# Side-chain replacements in a SecB minibinder

The site on Cupriavidus protein-export protein SecB poses a mixed chemical problem: a binder has to satisfy the backbone of an exposed strand, cover the nonpolar surface beside it and accommodate nearby charges.

Target sequence: MRPSPLKLNSLRFLHVSVYPRNEPETLDPVENPAPIDTWGANIHCSLTHAEADKLEGGEVRDYMVALGIQVSDGPEKEVPYKIDVECVGYFSIPNGFPDAAERLEIAVVNGASLLYGAIREQIATVTSRCWYGELRLPSLNFREDGPAARAAAEAKRRAAEEKSGATQPSADPE

Starting minibinder, 66 residues: GIEAVRFVLRDTPDGRTLFIEIEYENGEVREIRVRRRNFDDDDRDEIADARRRALRLARLFEEYLQ

This is the structural model for those sequences.
Amino acid sequence: MRPSPLKLNSLRFLHVSVYPRNEPETLDPVENPAPIDTWGANIHCSLTHAEADKLEGGEVRDYMVALGIQVSDGPEKEVPYKIDVECVGYFSIPNGFPDAAERLEIAVVNGASLLYGAIREQIATVTSRCWYGELRLPSLNFREDGPAARAAAEAKRRAAEEKSGATQPSADPE
Amino acid sequence: GIEAVRFVLRDTPDGRTLFIEIEYENGEVREIRVRRRNFDDDDRDEIADARRRALRLARLFEEYLQ
């Protein structure tokens, strides 16, 4: 087993908001309620990251990753809480290991996964003491959210468009 | 502090992504990429909020790097 080069130096919640929905309509708490899953609910994710250039110290590179999660009703699923949580993590990776693009990919992908775990546990803990019981977030995979993974997917899509005939270029983020 | 901010919002098959380049007063330039899955429509209030959040995160990162 080899440890990840990604070090979490600091993790902070910018806000944690959990409000019971339509609380007057559900007044009878359930003794030991079963956990609430979010299948079919709307889970809005926002992912922000930054990398510091030319930092003092020279041995590590610093990254910030921020993850926001909002949970609300989906078309076929109502949830008993309105949830809005945002978490920021500060990470470092040793310079020169791996290369710069791979370091950024690790920081964003693995960093987002670490923050999501913290958010999931925070929401579960808070809601476990609320009227409707624990709300449990699903597992999420952030592999496709890394900058390099996104660039590769865009290159593949662009190549497919050229082979099938000329189309207007799409506006894709890097 | 922050000297200049440049925003680029791009559509993707997965949703919309906000790209932000921030220039600091010391001449250092950093890129912050705000990626939001499921950006709805051209909601001007949501875009303005994302910009405010990104600037706040940039300032917090600057403080952390001190």
């Amino acid at each position: 087993m080899r440890p990840s080069p990604l070090k979490l130096n600091s993790l902070r919640f910018l806000h944690v908001s959990v409000y019971p929905r339509n609380e007057p309509e559900t007044l009878d708490p359930v003794e030991n309620p079963a956990p609430i899953d979010t299948w079919g609910a709307n889970i809005h994710c926002s992912l922000t990251h930054a990398e510091a250039d030319k930092l003092e110290g020279g041995e590590v590179r610093d990254y910030m990753v921020a993850l926001g999660i909002q949970v609300s009703d989906g078309p076929e699923k109502e949830v008993p809480y309105k949830i809005d949580v945002e978490c920021v993590g500060y990470f470092s990776i040793p310079n020169g290991f791996p290369d710069a693009a791979e370091r950024l990919e690790i920081a964003v992908v693995n960093g987002a996964s670490l923050l999501y775990g913290a958010i999931r546990e925070q929401i579960a803990t808070v809601t476990s003491r609320c009227w409707y019981g624990e709300l449990r977030l699903p597992s999420l995979n952030f592999r496709e959210d890394g900058p390099a993974a996104r660039a590769a997917a865009e290159a593949k899509r662009r190549a497919a468009e050229e082979k099938s005939g000329a189309t207007q270029p799409s506006a894709d983020p890097e | 502090g922050i000297e200049a901010v440049r925003f680029v919002l791009r559509d993707t098959p997965d949703g919309r992504t906000l790209f932000i380049e921030i220039e600091y007063e010391n001449g250092e330039v950093r890129e912050i990429r705000v990626r939001r899955r499921n950006f709805d429509d051209d909601d001007r209030d949501e875009i303005a909020d994302a910009r405010r959040r990104a600037l706040r995160l940039a300032r917090l990162f600057e403080e952390y790097l001190q």

All structures and binding outcomes here are computer predictions, and none is measured. Each round modifies the baseline, the best design so far.

## Round 1: R30Q/I32L

As far as predicted binding goes, R30Q/I32L is neutral, and the baseline stays. On the binder's third strand, Arg30 only grazes target Glu51 and Ala52, and Ile32 brushes target Thr48, His49 and Ala50. There may be little to lose, although the variant cannot be placed reliably.

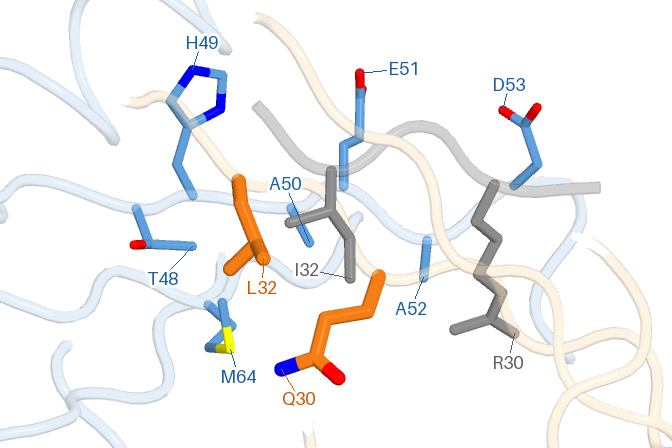
R30Q/I32L overlaid on the earlier pose near target Thr48 to Asp53, with old side chains gray, new ones orange and target residues blue. Only one of the repeated predictions is pictured each time, with dashes for its possible hydrogen bonds; only those that persist from model to model count as bonds in the text.

## Round 2: R35F/R37W/E46N

No effect on affinity is expected from R35F/R37W/E46N, which is not kept. Binder Arg35 and Arg37 both form salt bridges with target Asp145, whereas the aromatic replacements lie against target Arg150. The pose shifts, moving their backbone hydrogen bonds from target Leu47 and Cys45 to His49 and Leu47. Binder position 46 loses a faint contact with target His44. New packing and a salt bridge from binder Arg33 to target Glu51 may offset the lost charge pairs.

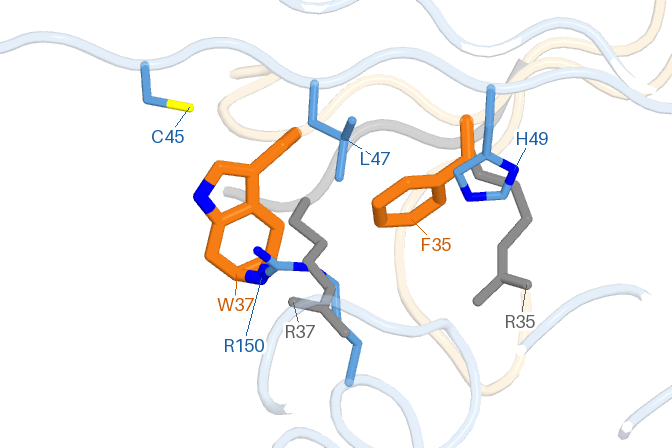
R35F/R37W near target Cys45, Leu47, His49 and Arg150, with the old binder overlaid on the new pose.

## Round 3: A4S

Swapping in A4S is predicted to give a stronger binder, which becomes the baseline. Neither residue at this first-strand position has a steady target contact, so local contacts do not explain the gain. The pose shifts: binder Glu31 gains a backbone hydrogen bond with target Asp53, while binder Asp14 and Arg30 meet target Ala151 and Leu55, respectively. Binder Arg53 loses its salt bridge to target Glu86, and binder Leu65 leaves target Ala52.

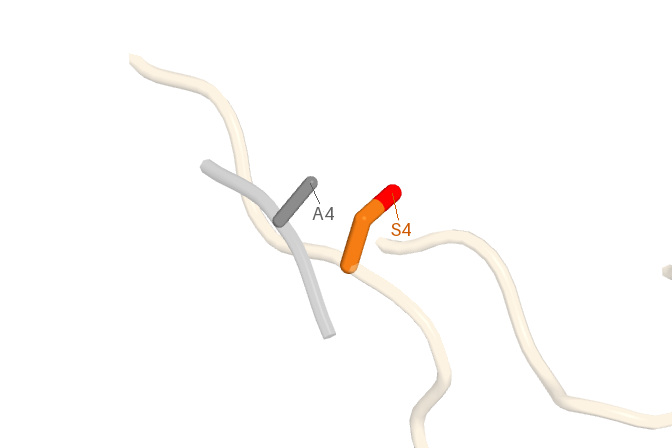
A4S with the old binder overlaid on the new pose and no target residue close enough to draw.

## Round 4: E31R

With E31R, modelled binding comes out far weaker than for the baseline, so it is dropped. Binder Glu31 pairs its backbone with target Asp53 but brings two negative charges together. Arginine might seem a natural remedy, yet the variant has no dependable pose, and the contacts leave the loss unexplained.

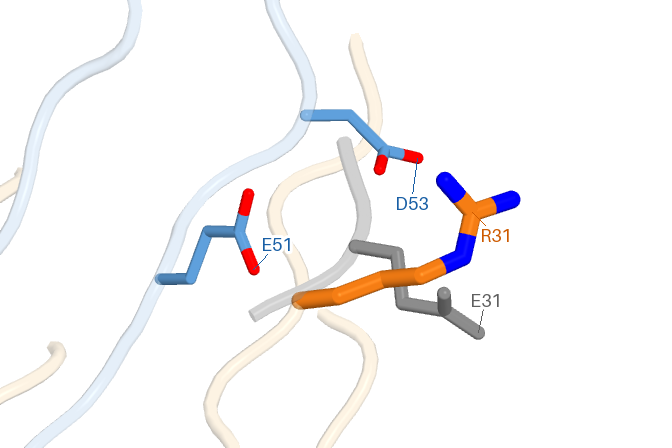
E31R overlaid on the earlier pose near target Glu51 and Asp53.

## Round 5: R35S/R37H/L60V

In short, R35S/R37H/L60V is predicted to bind much worse and is discarded. In the baseline, binder Arg35 rests against target His49, binder Arg37 pairs with target Asp145, and Leu60 on the binder helix skims target Leu14 and Tyr90. Serine offers less packing surface and histidine is mostly uncharged, which could matter, but the new pose is uncertain and no replacement is isolated.

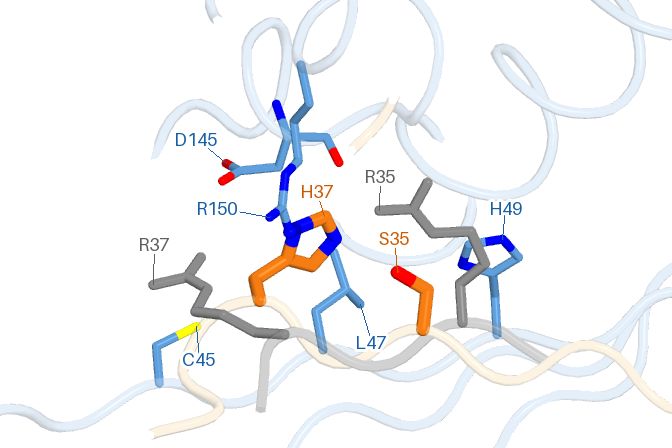
R35S/R37H with target Cys45, Leu47, His49, Asp145 and Arg150.

## Round 6: E21R/E31R/E63G

When introduced into this binder, E21R/E31R/E63G greatly improves predicted binding, and all three carry forward. Binder Arg31 retains the backbone bond to target Asp53 and now rests against it without the like-charge repulsion. Binder positions 21 and 63 have no steady target contact before or after.

Since E31R alone fares badly, the gain depends on one or both companions. Removing three acidic side chains may suit the acidic stretch of the target, though that is an inference.

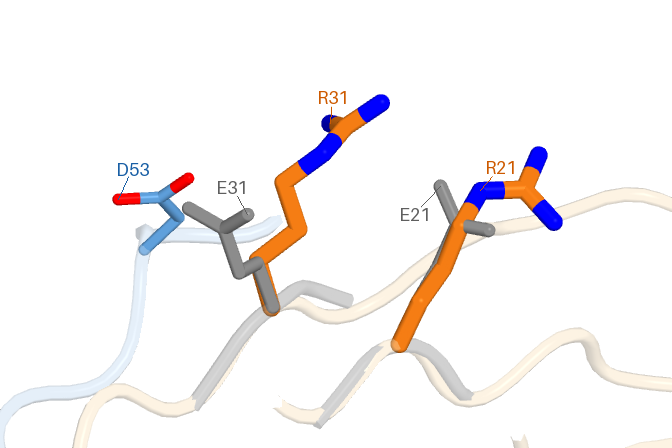
E21R/E31R with target Asp53.

## Round 7: R30M/R36K/F61H

For computed binding, R30M/R36K/F61H is strongly detrimental, and the baseline stands. Binder Arg30 leans on target Leu55, and binder Arg36 hydrogen-bonds to target Thr48. Phe61, on the binder helix, nestles among target Ala50 to Ala52, Asp62 to Met64, and Tyr90. A more polar histidine plausibly suits that patch poorly, but the variant lacks a reliable pose and any of the three could be responsible.

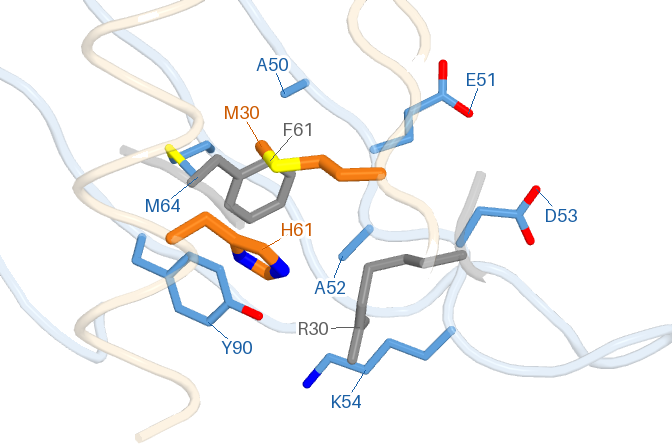
R30M/F61H with target Ala50 to Lys54, Met64 and Tyr90.

## Round 8: V29I

No effect on affinity is expected for V29I, so valine stays. Both side chains on the binder's third strand only brush target Leu55, and the extra carbon apparently finds little to cover.

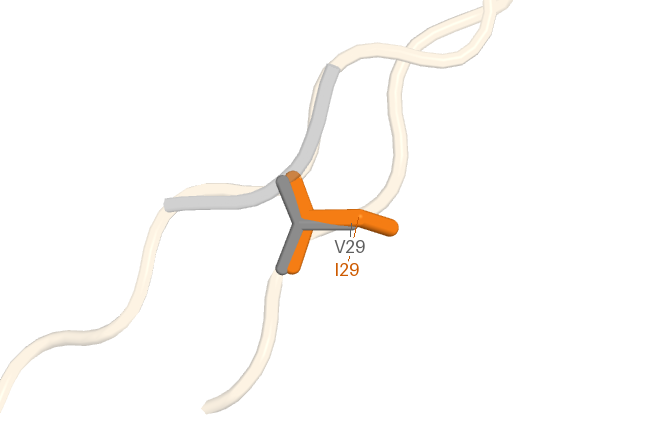
V29I, with no target residue near enough to draw.

## Round 9: R31A

Swapping in R31A leaves a much weaker predicted binder, so Arg31 remains. Alanine preserves the backbone bond with target Asp53 but packs against target Leu55 instead. Binder Asp40 also loses its salt bridge to target Arg150. Contacts gained elsewhere, including salt bridges to target Glu51 and Glu86, do not compensate. This single replacement suggests that, in this background, the arginine side chain matters beyond backbone pairing.

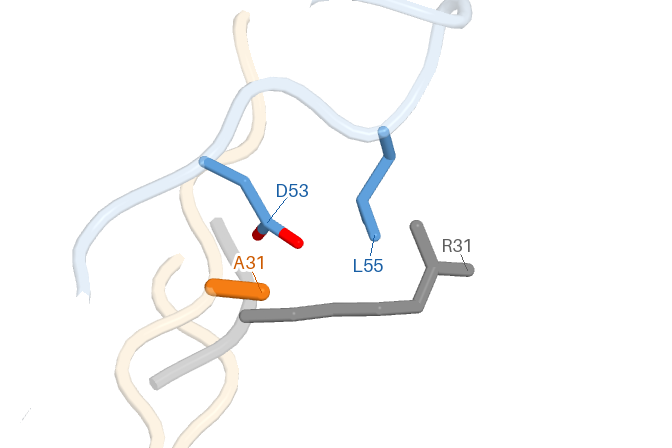
R31A with target Asp53 and Leu55.

## Round 10: E28S/F61L

With E28S/F61L, computed binding falls far below the baseline, and neither is kept. Binder Glu28 hardly reaches target Leu55, whereas binder Phe61 covers the broad patch around target Met64 and Tyr90. Leucine is nonpolar but lacks the flat ring, making it the likelier cause. The pair is not separated, however, and its pose is unresolved.

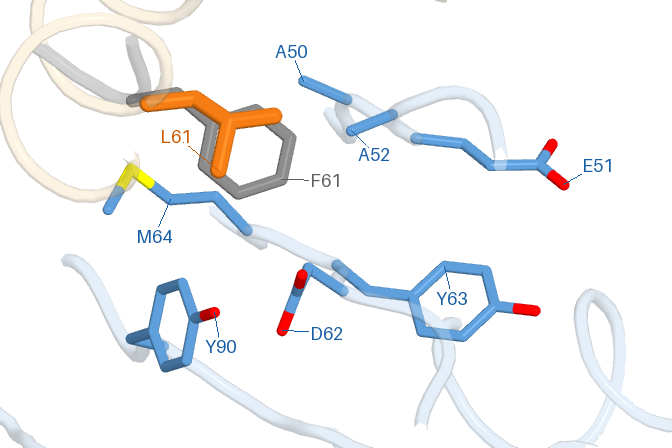
F61L with target Ala50 to Ala52, Asp62 to Met64, and Tyr90.

## Round 11: R31V/L65F

The short prediction for R31V/L65F is much worse binding, so it is set aside. Valine removes the long, positive binder side chain beside target Asp53, while phenylalanine adds bulk where binder Leu65 meets target Asp62. Either could hurt, and there is no trustworthy pose to distinguish them.

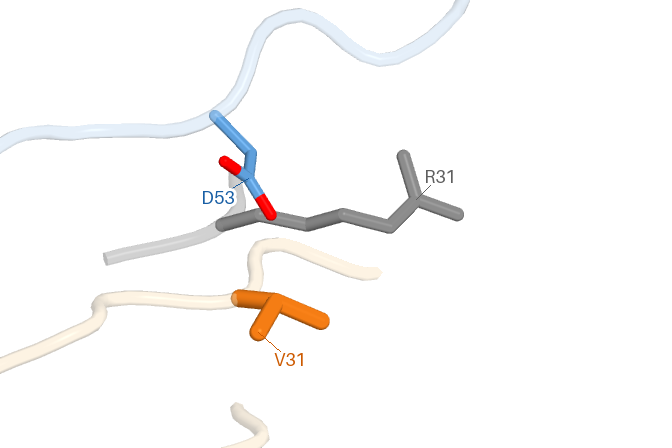
R31V with target Asp53.

## Round 12: E28R/R36N

Introducing E28R/R36N improves modelled binding and sets a new baseline. In the binder loop, Asn36 keeps arginine's hydrogen bond to target Thr48 and adds one to the backbone of target Leu47. Binder position 28 loses its glancing contact with target Leu55. The short amide's extra bond is a plausible explanation, although the charge reversal at 28 may contribute.

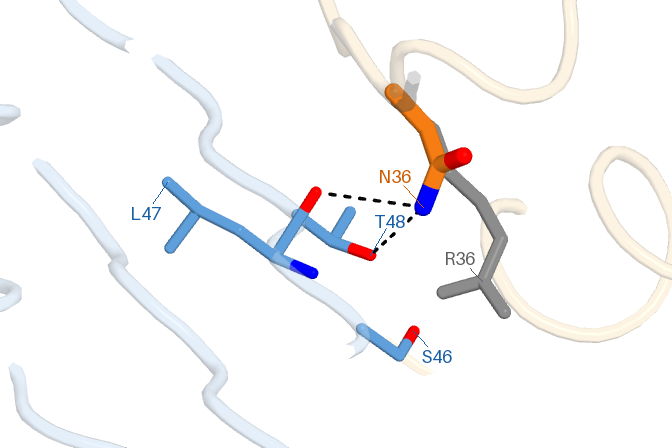
R36N with target Ser46, Leu47 and Thr48.

## Round 13: D14N/N36R

As far as predicted binding goes, D14N/N36R is detrimental and is not adopted. Binder Asp14 sits against target Pro147, Arg150 and Ala151, whereas Asn14 merely grazes Ala151. Restored binder Arg36 bonds to target Thr48 but misses the Leu47 backbone. This fits a preference for Asn36, though reduced packing at 14 could also explain it.

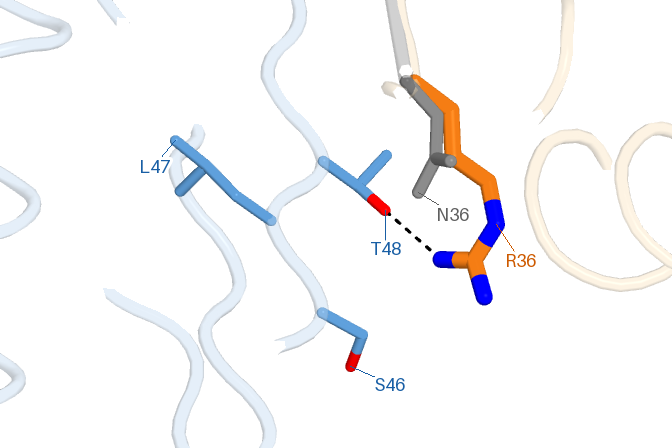
N36R with target Ser46, Leu47 and Thr48.

## Round 14: E23T

E23T has no expected effect on affinity, and the baseline holds. Neither residue on the binder's second strand contacts the target steadily. Binder Arg37 no longer sits close to the like charge of target Arg150, without evident benefit.

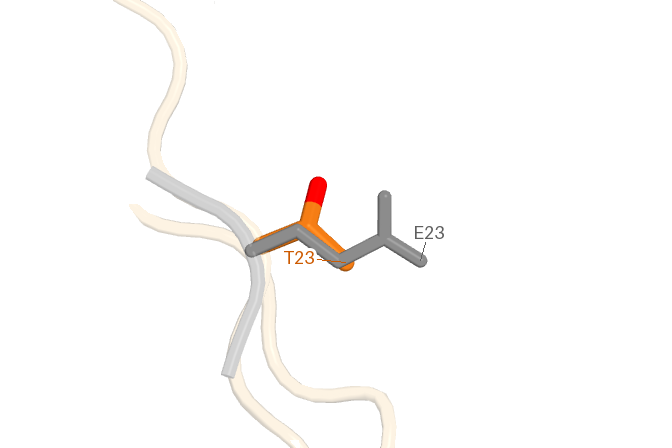
E23T, with no target residue within drawing range.

## Round 15: L9R/R31Y

Swapping in L9R/R31Y is predicted to weaken binding greatly, and both are dropped. Tyrosine removes the binder's positive charge beside target Asp53. Binder Leu9 has no lasting target contact, but a charge there might disturb the fold. Without a credible pose, both explanations remain tentative.

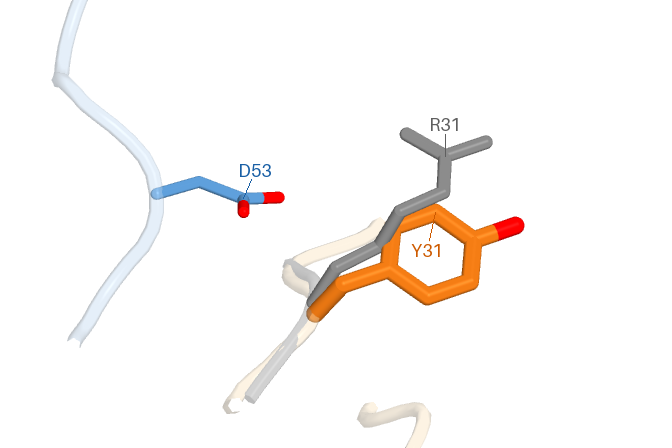
R31Y with target Asp53.

## Round 16: D14N/R31E/R53K

With D14N/R31E/R53K, predicted binding comes out far weaker than for the baseline, which is retained. Binder Glu31 keeps the backbone bond but again puts like charge beside target Asp53. Binder Asn14 only skims target Pro147 and Ala151, and binder Lys53 lacks arginine's hydrogen bond to target Ser46. Binder Asn36 also loses its bond to target Leu47. These losses probably outweigh new packing between binder Leu60 and target Leu14.

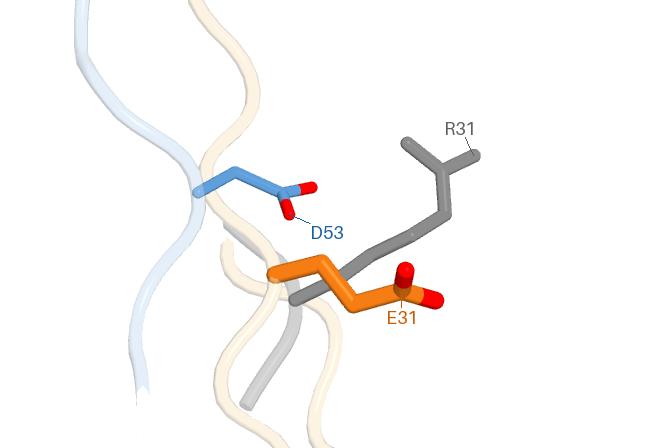
R31E with target Asp53.

## A4S/E21R/E28R/E31R/R36N/E63G together

The overall best design comes from round 12. It is predicted to bind far better than the start, with a confidently modelled interface.

Final sequence: GIESVRFVLRDTPDGRTLFIRIEYENGRVRRIRVRNRNFDDDDRDEIADARRRALRLARLFEGYLQ

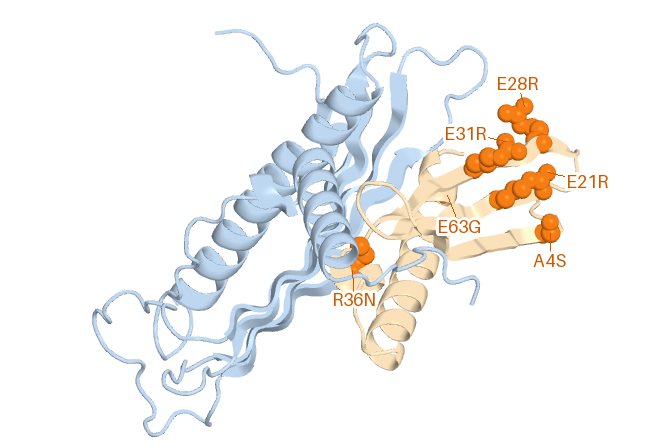
The final complex, with the target pale blue, the binder pale orange and side chains that differ from the start as orange spheres.

## What SecB wants from a binder

The predictions favor a strand whose backbone at binder positions 31, 33 and 35 pairs with target Asp53, Glu51 and His49. Arginine suits the acidic end: binder Arg33 forms salt bridges with target Glu51 and Asp53, and binder Arg31 is favored once E21R/E63G accompany it. The following binder loop offers a short amide at 36 to target Leu47 and Thr48, a positive charge at 37 to target Asp145, and a negative one at 40 to target Arg150. Binder Asp14 lies against the target helix.

On the binder helix, the favored design places nonpolar Leu57 and aromatic Phe61 and Tyr64 over the surface around target Met64 and Tyr90, with binder Arg53 bonded to target Ser46.

The predictions argue against alanine at binder position 31. From combined replacements only, they also disfavor valine, tyrosine or a return to glutamate there, histidine or leucine at 61, and asparagine at 14. Positions without target contacts still deserve attention, since they can alter both the pose and how another replacement fares.